Interviewer: The target is the Ner winged helix-turn-helix DNA-binding domain-containing protein: MDRANCPGWTVTEIKAALESEGWSCRQLSFSRGYASNAVQTALHRPYPLVEKIIAEVIGVSAFEIWPERYGKDGKPNRKAGRRSNKRSV

The starting antibody Fv is: VH: QVQLQQSGGGLVQPGGSMKIFCAASGFEFDLKDLDWVRQSPEKGLEWVAEINNKVLDYETYYAESVKGRFTITRDDSKSRMSLQMNSLRAEDTGIYYCSGEDFARRYWGQGTTVTVSS VL: DIQLTQTPLSLPVSLGDQASISCRSSQSLVLSNGENLLHWYLQKPGQSPKLLIYKASNLASGVPDRFSGSGSGTDFTLKISSVEAEDLGVYFCSQEFKRLTFGGGTKLEIK

The two are predicted to dock like this:
Amino acid sequence: MDRANCPGWTVTEIKAALESEGWSCRQLSFSRGYASNAVQTALHRPYPLVEKIIAEVIGVSAFEIWPERYGKDGKPNRKAGRRSNKRSV
Amino acid sequence: QVQLQQSGGGLVQPGGSMKIFCAASGFEFDLKDLDWVRQSPEKGLEWVAEINNKVLDYETYYAESVKGRFTITRDDSKSRMSLQMNSLRAEDTGIYYCSGEDFARRYWGQGTTVTVSS
Amino acid sequence: DIQLTQTPLSLPVSLGDQASISCRSSQSLVLSNGENLLHWYLQKPGQSPKLLIYKASNLASGVPDRFSGSGSGTDFTLKISSVEAEDLGVYFCSQEFKRLTFGGGTKLEIK
């Protein structure tokens, strides 16, 4: 109901917010121990661990950015298929 | 563990064509962007081409020296990447590596030699 | 594209010597968090490149501590405190701050 009035953020808005914080998608991905495309992939497909990183940098909740990806309990609506935990190089 | 296994290659005449392959295991192939990097004594390591994952619409990018002659493709169902090389020139001679990232670490195949000579 | 210039191109050493290899970038590689996105690889004869140092100064897993990296911005250095036979080969710096590029390589060889 309230989602129809708060549709979340567009890809363009998210990228602009990241750039205002000094990050490209590629550089933020590498800074957090992910592959270069991780942040950009998360803009288009559910990727909960990377969504959390993006939300932290922007300073708003992941639910606010992607309301359609989260349930009432604040958890992802579906597992993003991957446990993409950061791994030592 | 990540493994990139290459095949194909060999000797080809100038103006000829060749296709080389890279089969991957040990990572989530469908989520990875993939690259070809070549190595020659004259130019060292040189990035050649990249193909994005499905989420990024399989977009392709090429070094200027190969644009229009080389085509990078992938088949996610087979966890395989390919490089079709047409109109080959002597300066295309080298060792071709497939490469990809798992997290922040870049992995490399074993290399495939392509020799363009009469 | 970001150019990486390595010096020297060839570095003859005796076993046990110190070795120092320089990499200069045409653009700053500093991330917004202050880290430098420059990596060092060793390529032994007949092998693909193997990661030694990531983000200028961090040793990759399994790399002995005789290797170290330093530098910031555009100027980076790889050092080997006491060269061993297994260290011989070609060293490359690389960056992915933008499109992947490599330094020209430094051949570490016995004199």

Designer: Every structure and binding change here is computed rather than measured, by a model that evaluates predicted interfaces.

Interviewer: Numbering sequentially along the heavy chain (HC) and light chain (LC), what does HC Leu31Asp do in CDR-H1?

Designer: It is predicted to boost binding and becomes the baseline. Leucine rests against target Arg82, whereas aspartate forms salt bridges with target Arg45 and Arg83, keeping the backbone hydrogen bond to target Asn37. HC Glu28 loses its contacts with target Arg82, and HC Asp102 its salt bridge with target Arg87, but an acid beside this basic patch apparently outweighs that.

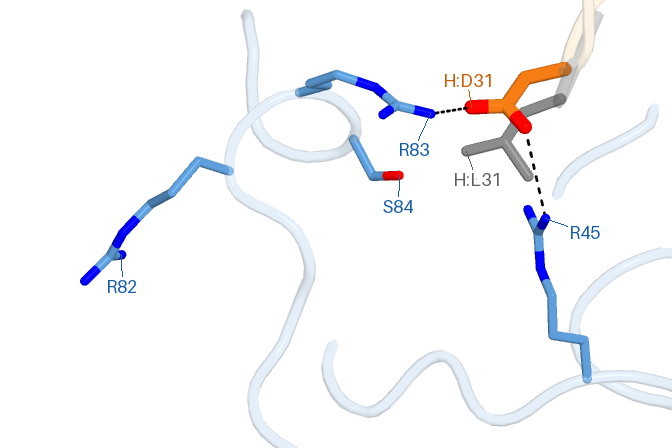
HC Leu31Asp, with the old side chain gray, the new one orange, and target Arg45, Arg82, Arg83 and Ser84 blue. Dashes in these pictures mark polar contacts in a single prediction; the text follows the consensus of the predictions, so the two can differ.

Interviewer: What about HC Val55Met in CDR-H2?

Designer: This replacement is predicted to diminish binding sharply, so valine stays. It nestles against target Thr41, His44 and Arg45. The longer methionine may not fit there, but the mutant cannot be placed reliably on the target, so that remains a guess.

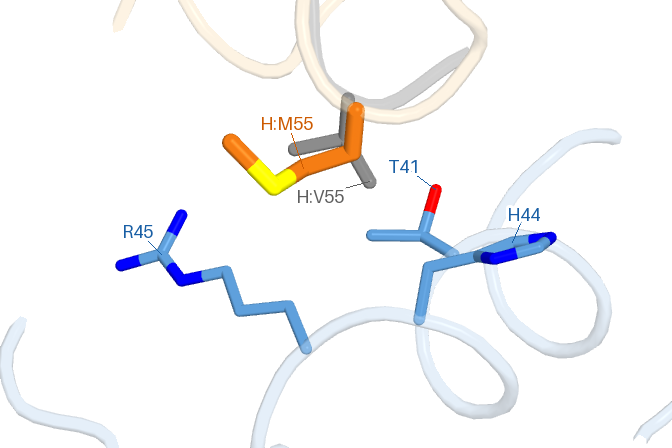
HC Val55Met with target Thr41, His44 and Arg45.

Interviewer: And LC Asn33Asp in CDR-L1?

Designer: It is predicted to diminish binding and is dropped. Both residues lie against target Trp23, and aspartate even adds a hydrogen bond to target Ser31, so the contacts don't explain the loss. Perhaps partly burying a charge beside tryptophan is costly.

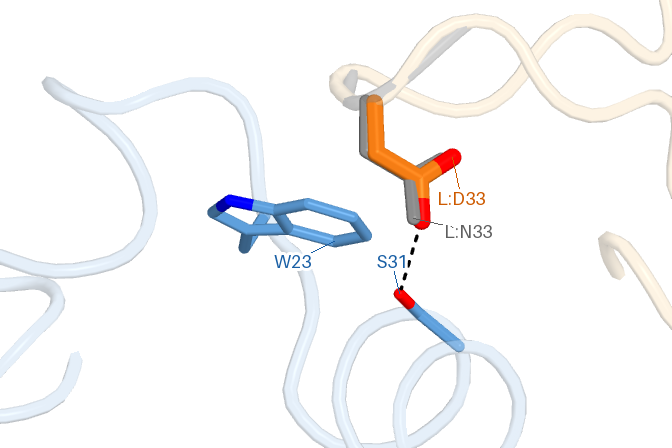
LC Asn33Asp with target Trp23 and Ser31.

Interviewer: How does HC Asp33Leu in CDR-H1 fare?

Designer: A large predicted boost in binding makes it the baseline. Aspartate touches and hydrogen-bonds to target Asn37. Leucine only grazes target Ser36 and Asn37, while HC Asn52 picks up a hydrogen bond to the latter. The likely benefit is removing a charge that pays to shed water yet meets only a neutral partner.

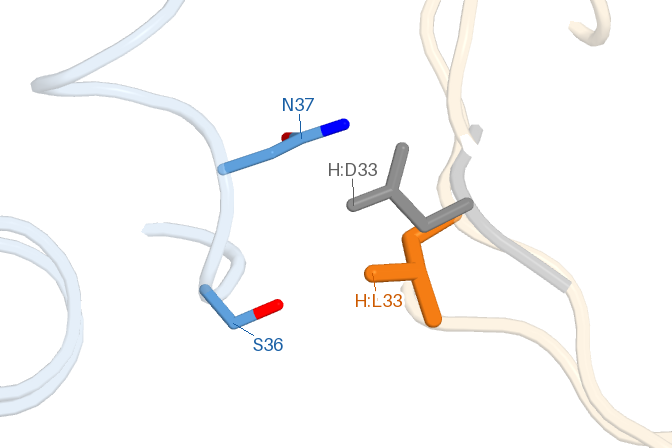
HC Asp33Leu with target Ser36 and Asn37.

Interviewer: What happens with HC Leu56Tyr, LC Leu37Tyr and LC Leu100Val together?

Designer: They are predicted to diminish binding greatly, and none is kept. In the baseline, HC Leu56 in CDR-H2 meets target Gln40, LC Leu37 in CDR-L1 meets target Phe30, and LC Leu100 in CDR-L3 just brushes target Arg26. The bulkier tyrosines might crowd the interface, but the mutant's placement is uncertain and no single replacement can be blamed.

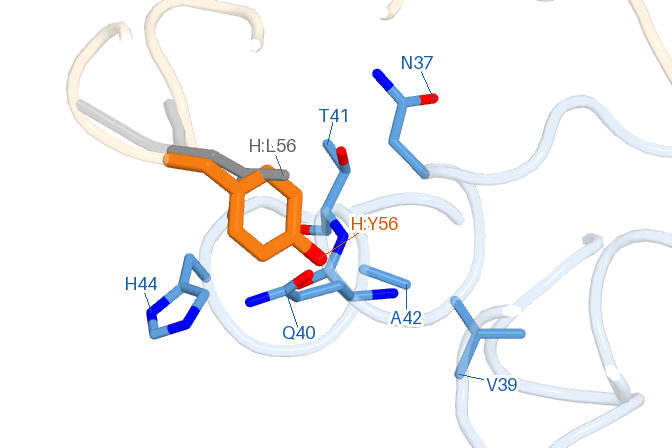
HC Leu56Tyr, overlaid on the earlier design's pose, with target Gln40 and its neighbors.

Interviewer: And LC Leu37Met alone?

Designer: Predicted binding holds about steady, so leucine remains. Either side chain lies against target Phe30, suggesting that the ring accepts both aliphatic shapes. Elsewhere, HC Glu28 regains its salt bridge with target Arg82, while LC Lys55 loses a hydrogen bond to the backbone of target Ser31.

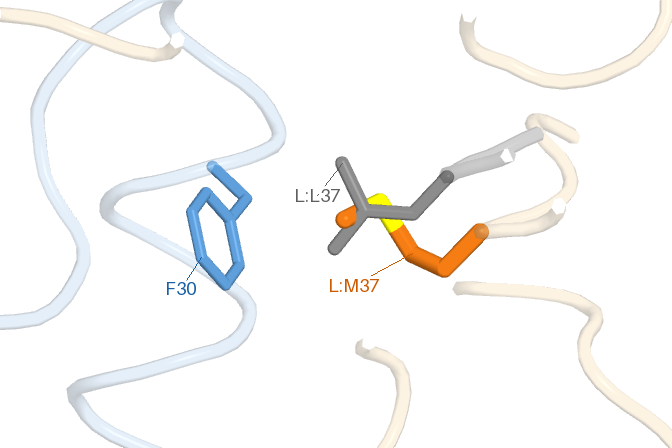
LC Leu37Met with target Phe30.

Interviewer: Back in CDR-H1, what does HC Leu33Ala do?

Designer: It leaves predicted binding essentially unchanged, and the baseline stands. Alanine, like leucine, only skims target Ser36 and Asn37, and HC Glu101 gains contact with target Ala35. That such a small residue suffices suggests the earlier gain comes from losing aspartate rather than adding bulk.

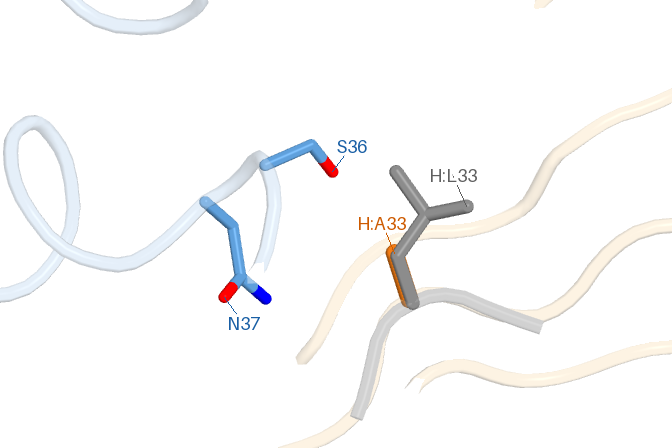
HC Leu33Ala with target Ser36 and Asn37.

Interviewer: What of the mutant combining HC Leu33Pro, HC Tyr107Ile and LC Ser32Pro?

Designer: It is predicted to boost binding, and all three enter the baseline. HC Pro33 settles against target Asn37, which leucine hardly reaches. In CDR-L1, LC Pro32 trades serine's hydrogen bond to the backbone of target Gly22 for packing there, and still touches target Trp23. HC position 107, in CDR-H3, has no lasting target contact either way.

Elsewhere, HC Lys32 meets target Ala35 and LC Asn33 hydrogen-bonds to target Ser31. However, LC Lys55 loses its bond to the backbone of target Phe30, and HC Arg106 approaches the similarly charged target Arg26. The prolines may stiffen their loops in useful shapes, but the credit cannot be divided.

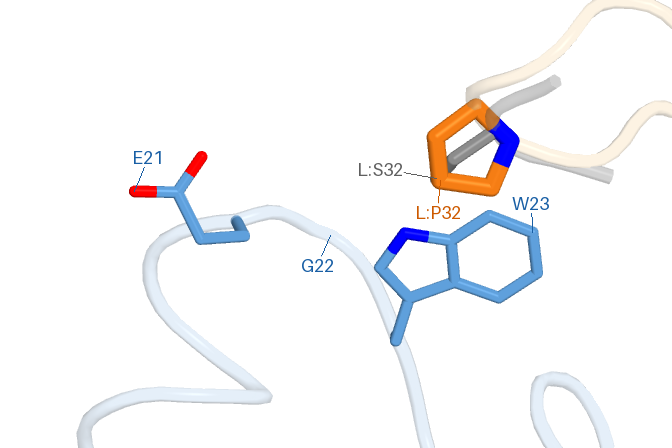
LC Ser32Pro with target Glu21, Gly22 and Trp23.

Interviewer: How about the framework replacement LC Tyr54His?

Designer: Little change in binding is predicted, and tyrosine stays. Histidine gives up tyrosine's contact with target Val89, the last residue of the sequence, so that contact seems to contribute little.

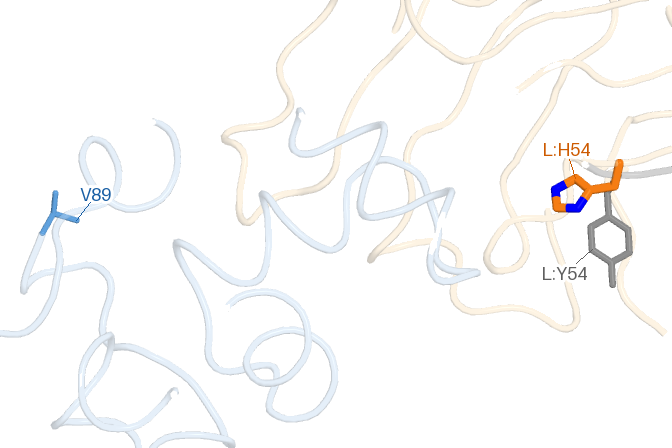
LC Tyr54His with target Val89.

Interviewer: And LC Glu96Asp in CDR-L3?

Designer: Modelled binding is about the same, so glutamate remains. The shorter acid loses the salt bridge with target Arg26 but keeps its backbone hydrogen bond to that residue and its packing against target Phe30. The salt bridge itself looks dispensable.

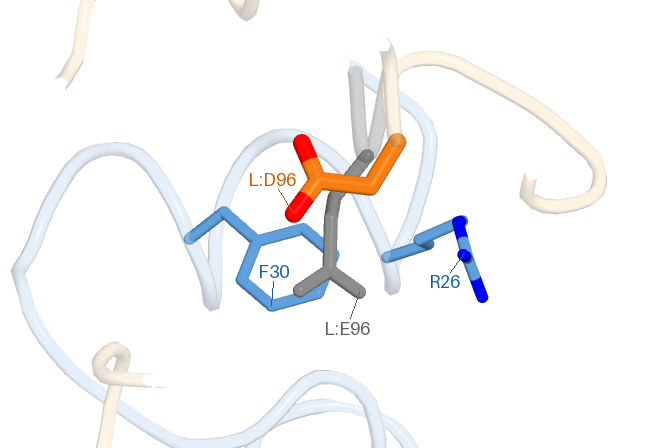
LC Glu96Asp with target Arg26 and Phe30.

Interviewer: What does HC Arg105Leu do in CDR-H3?

Designer: It is roughly neutral for predicted binding and is not adopted. Arginine leans on target Val89, while leucine finds no consistent partner. Again, the target's tip appears to matter little.

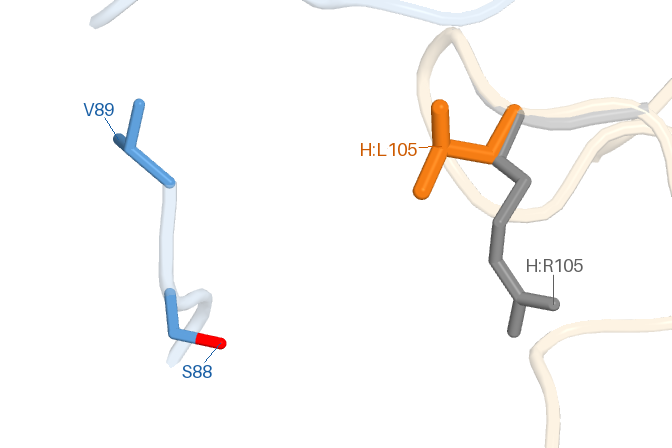
HC Arg105Leu with target Ser88 and Val89.

Interviewer: How do HC Pro33Ile, HC Asp102Leu and LC Glu96His fare together?

Designer: This mutant is predicted to diminish binding, so the baseline holds. Isoleucine touches target Asn37 as proline does, and HC position 102 in CDR-H3 has no stable target contact before or after. Histidine lies against target Arg26 and Phe30 but loses both the salt bridge and the backbone hydrogen bond to the arginine.

HC Lys32 also leaves target Ala35 and HC Phe103 leaves target Arg87, although HC Leu56 gains target Thr41 and HC Arg106 no longer sits close to target Arg26. Since LC Glu96Asp tolerates losing the salt bridge, the hydrogen bond is a plausible suspect, but any of the three replacements could be responsible.

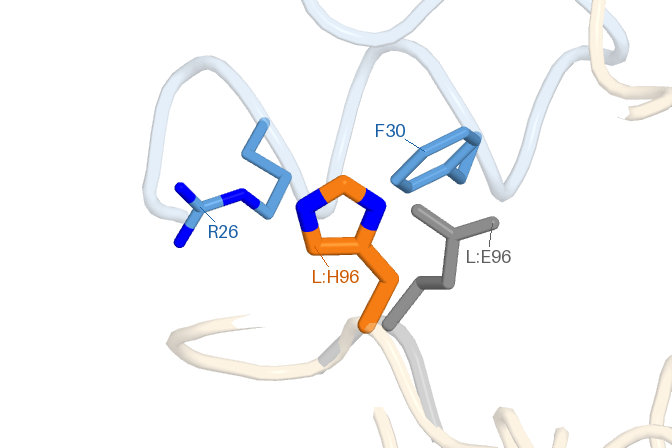
LC Glu96His with target Arg26 and Phe30.

Interviewer: What about HC Phe29Met in CDR-H1?

Designer: Computed binding hardly moves, and phenylalanine is retained. Neither side chain engages the target persistently, so exchanging the ring for a flexible chain costs no contact.

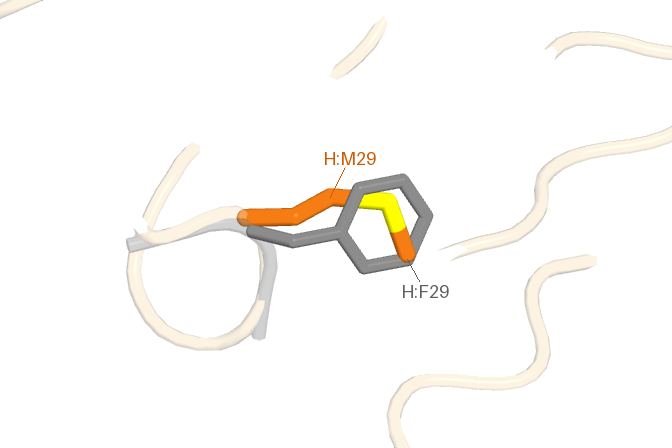
HC Phe29Met, with no target residue near enough to draw.

Interviewer: And HC Phe29Trp?

Designer: Here too, predicted binding stays level and the baseline is unchanged. The larger ring finds no steady partner on the target either. This position seems to tolerate several large hydrophobic residues.

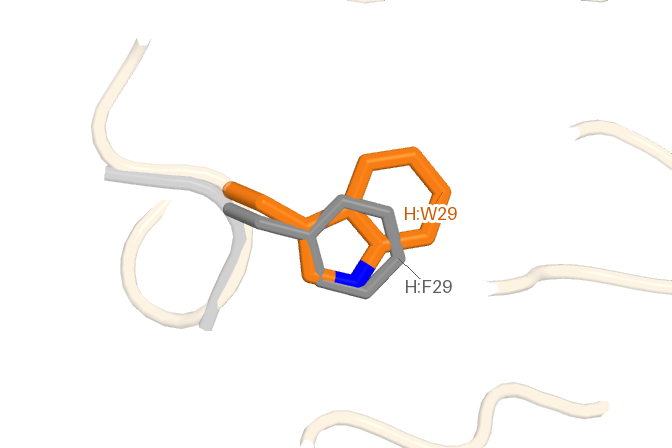
HC Phe29Trp, with no target residue within drawing range.

Interviewer: What comes of HC Phe103Met in CDR-H3?

Designer: No appreciable shift in binding is predicted, so phenylalanine stays. Its ring lies along target Asn85, Lys86 and Arg87, whereas methionine meets target Tyr34, and LC Leu31 loses contact with target Ser31. Both versions keep a main-chain hydrogen bond with target Ala35, which may matter more than the ring.

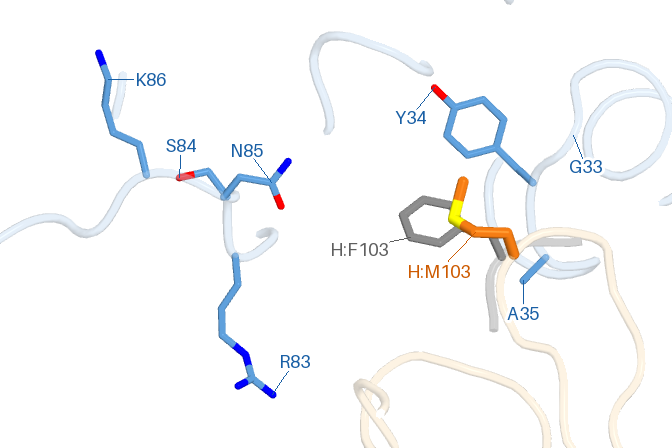
HC Phe103Met with target Gly33 to Ala35 and Arg83 to Lys86.

Interviewer: Which design is best overall?

Designer: The one carrying HC Leu31Asp, HC Asp33Pro, HC Tyr107Ile and LC Ser32Pro, which together are predicted to boost binding greatly over the start. Its interface is modelled with confidence, and its sequence is: VH: QVQLQQSGGGLVQPGGSMKIFCAASGFEFDDKPLDWVRQSPEKGLEWVAEINNKVLDYETYYAESVKGRFTITRDDSKSRMSLQMNSLRAEDTGIYYCSGEDFARRIWGQGTTVTVSS VL: DIQLTQTPLSLPVSLGDQASISCRSSQSLVLPNGENLLHWYLQKPGQSPKLLIYKASNLASGVPDRFSGSGSGTDFTLKISSVEAEDLGVYFCSQEFKRLTFGGGTKLEIK

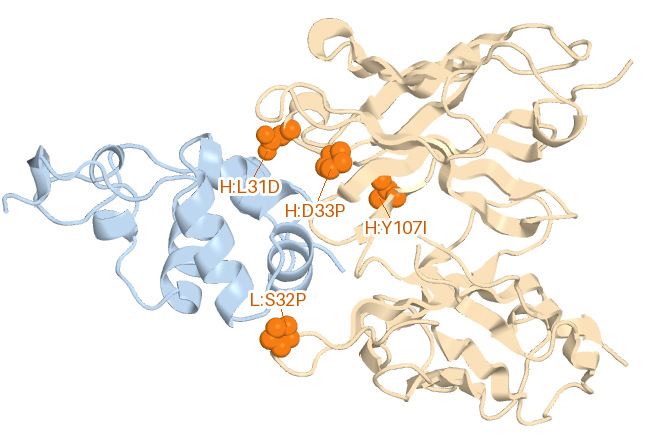
The final complex, with the target pale blue, the binder pale orange and side chains differing from the start as orange spheres.

Interviewer: So what does this target want from a binder?

Designer: The predictions favor an acid at HC position 31, facing target Arg45, and an uncharged residue at HC position 33, beside target Asn37. They favor compact valine at HC position 55, against target Thr41, His44 and Arg45. The target's Phe30 suits leucine or methionine at LC position 37, and its Trp23 suits neutral LC Asn33. HC Pro33, HC Ile107 and LC Pro32 are supported only as a set.

The best model also retains backbone hydrogen bonds from HC Phe103 to target Ala35 and from LC Glu96 to target Arg26, while individual contacts with target Val89 look expendable. The predictions argue against aspartate at position 33 of either antibody chain, methionine at HC position 55, and the two triple mutants containing HC Leu56Tyr or LC Glu96His.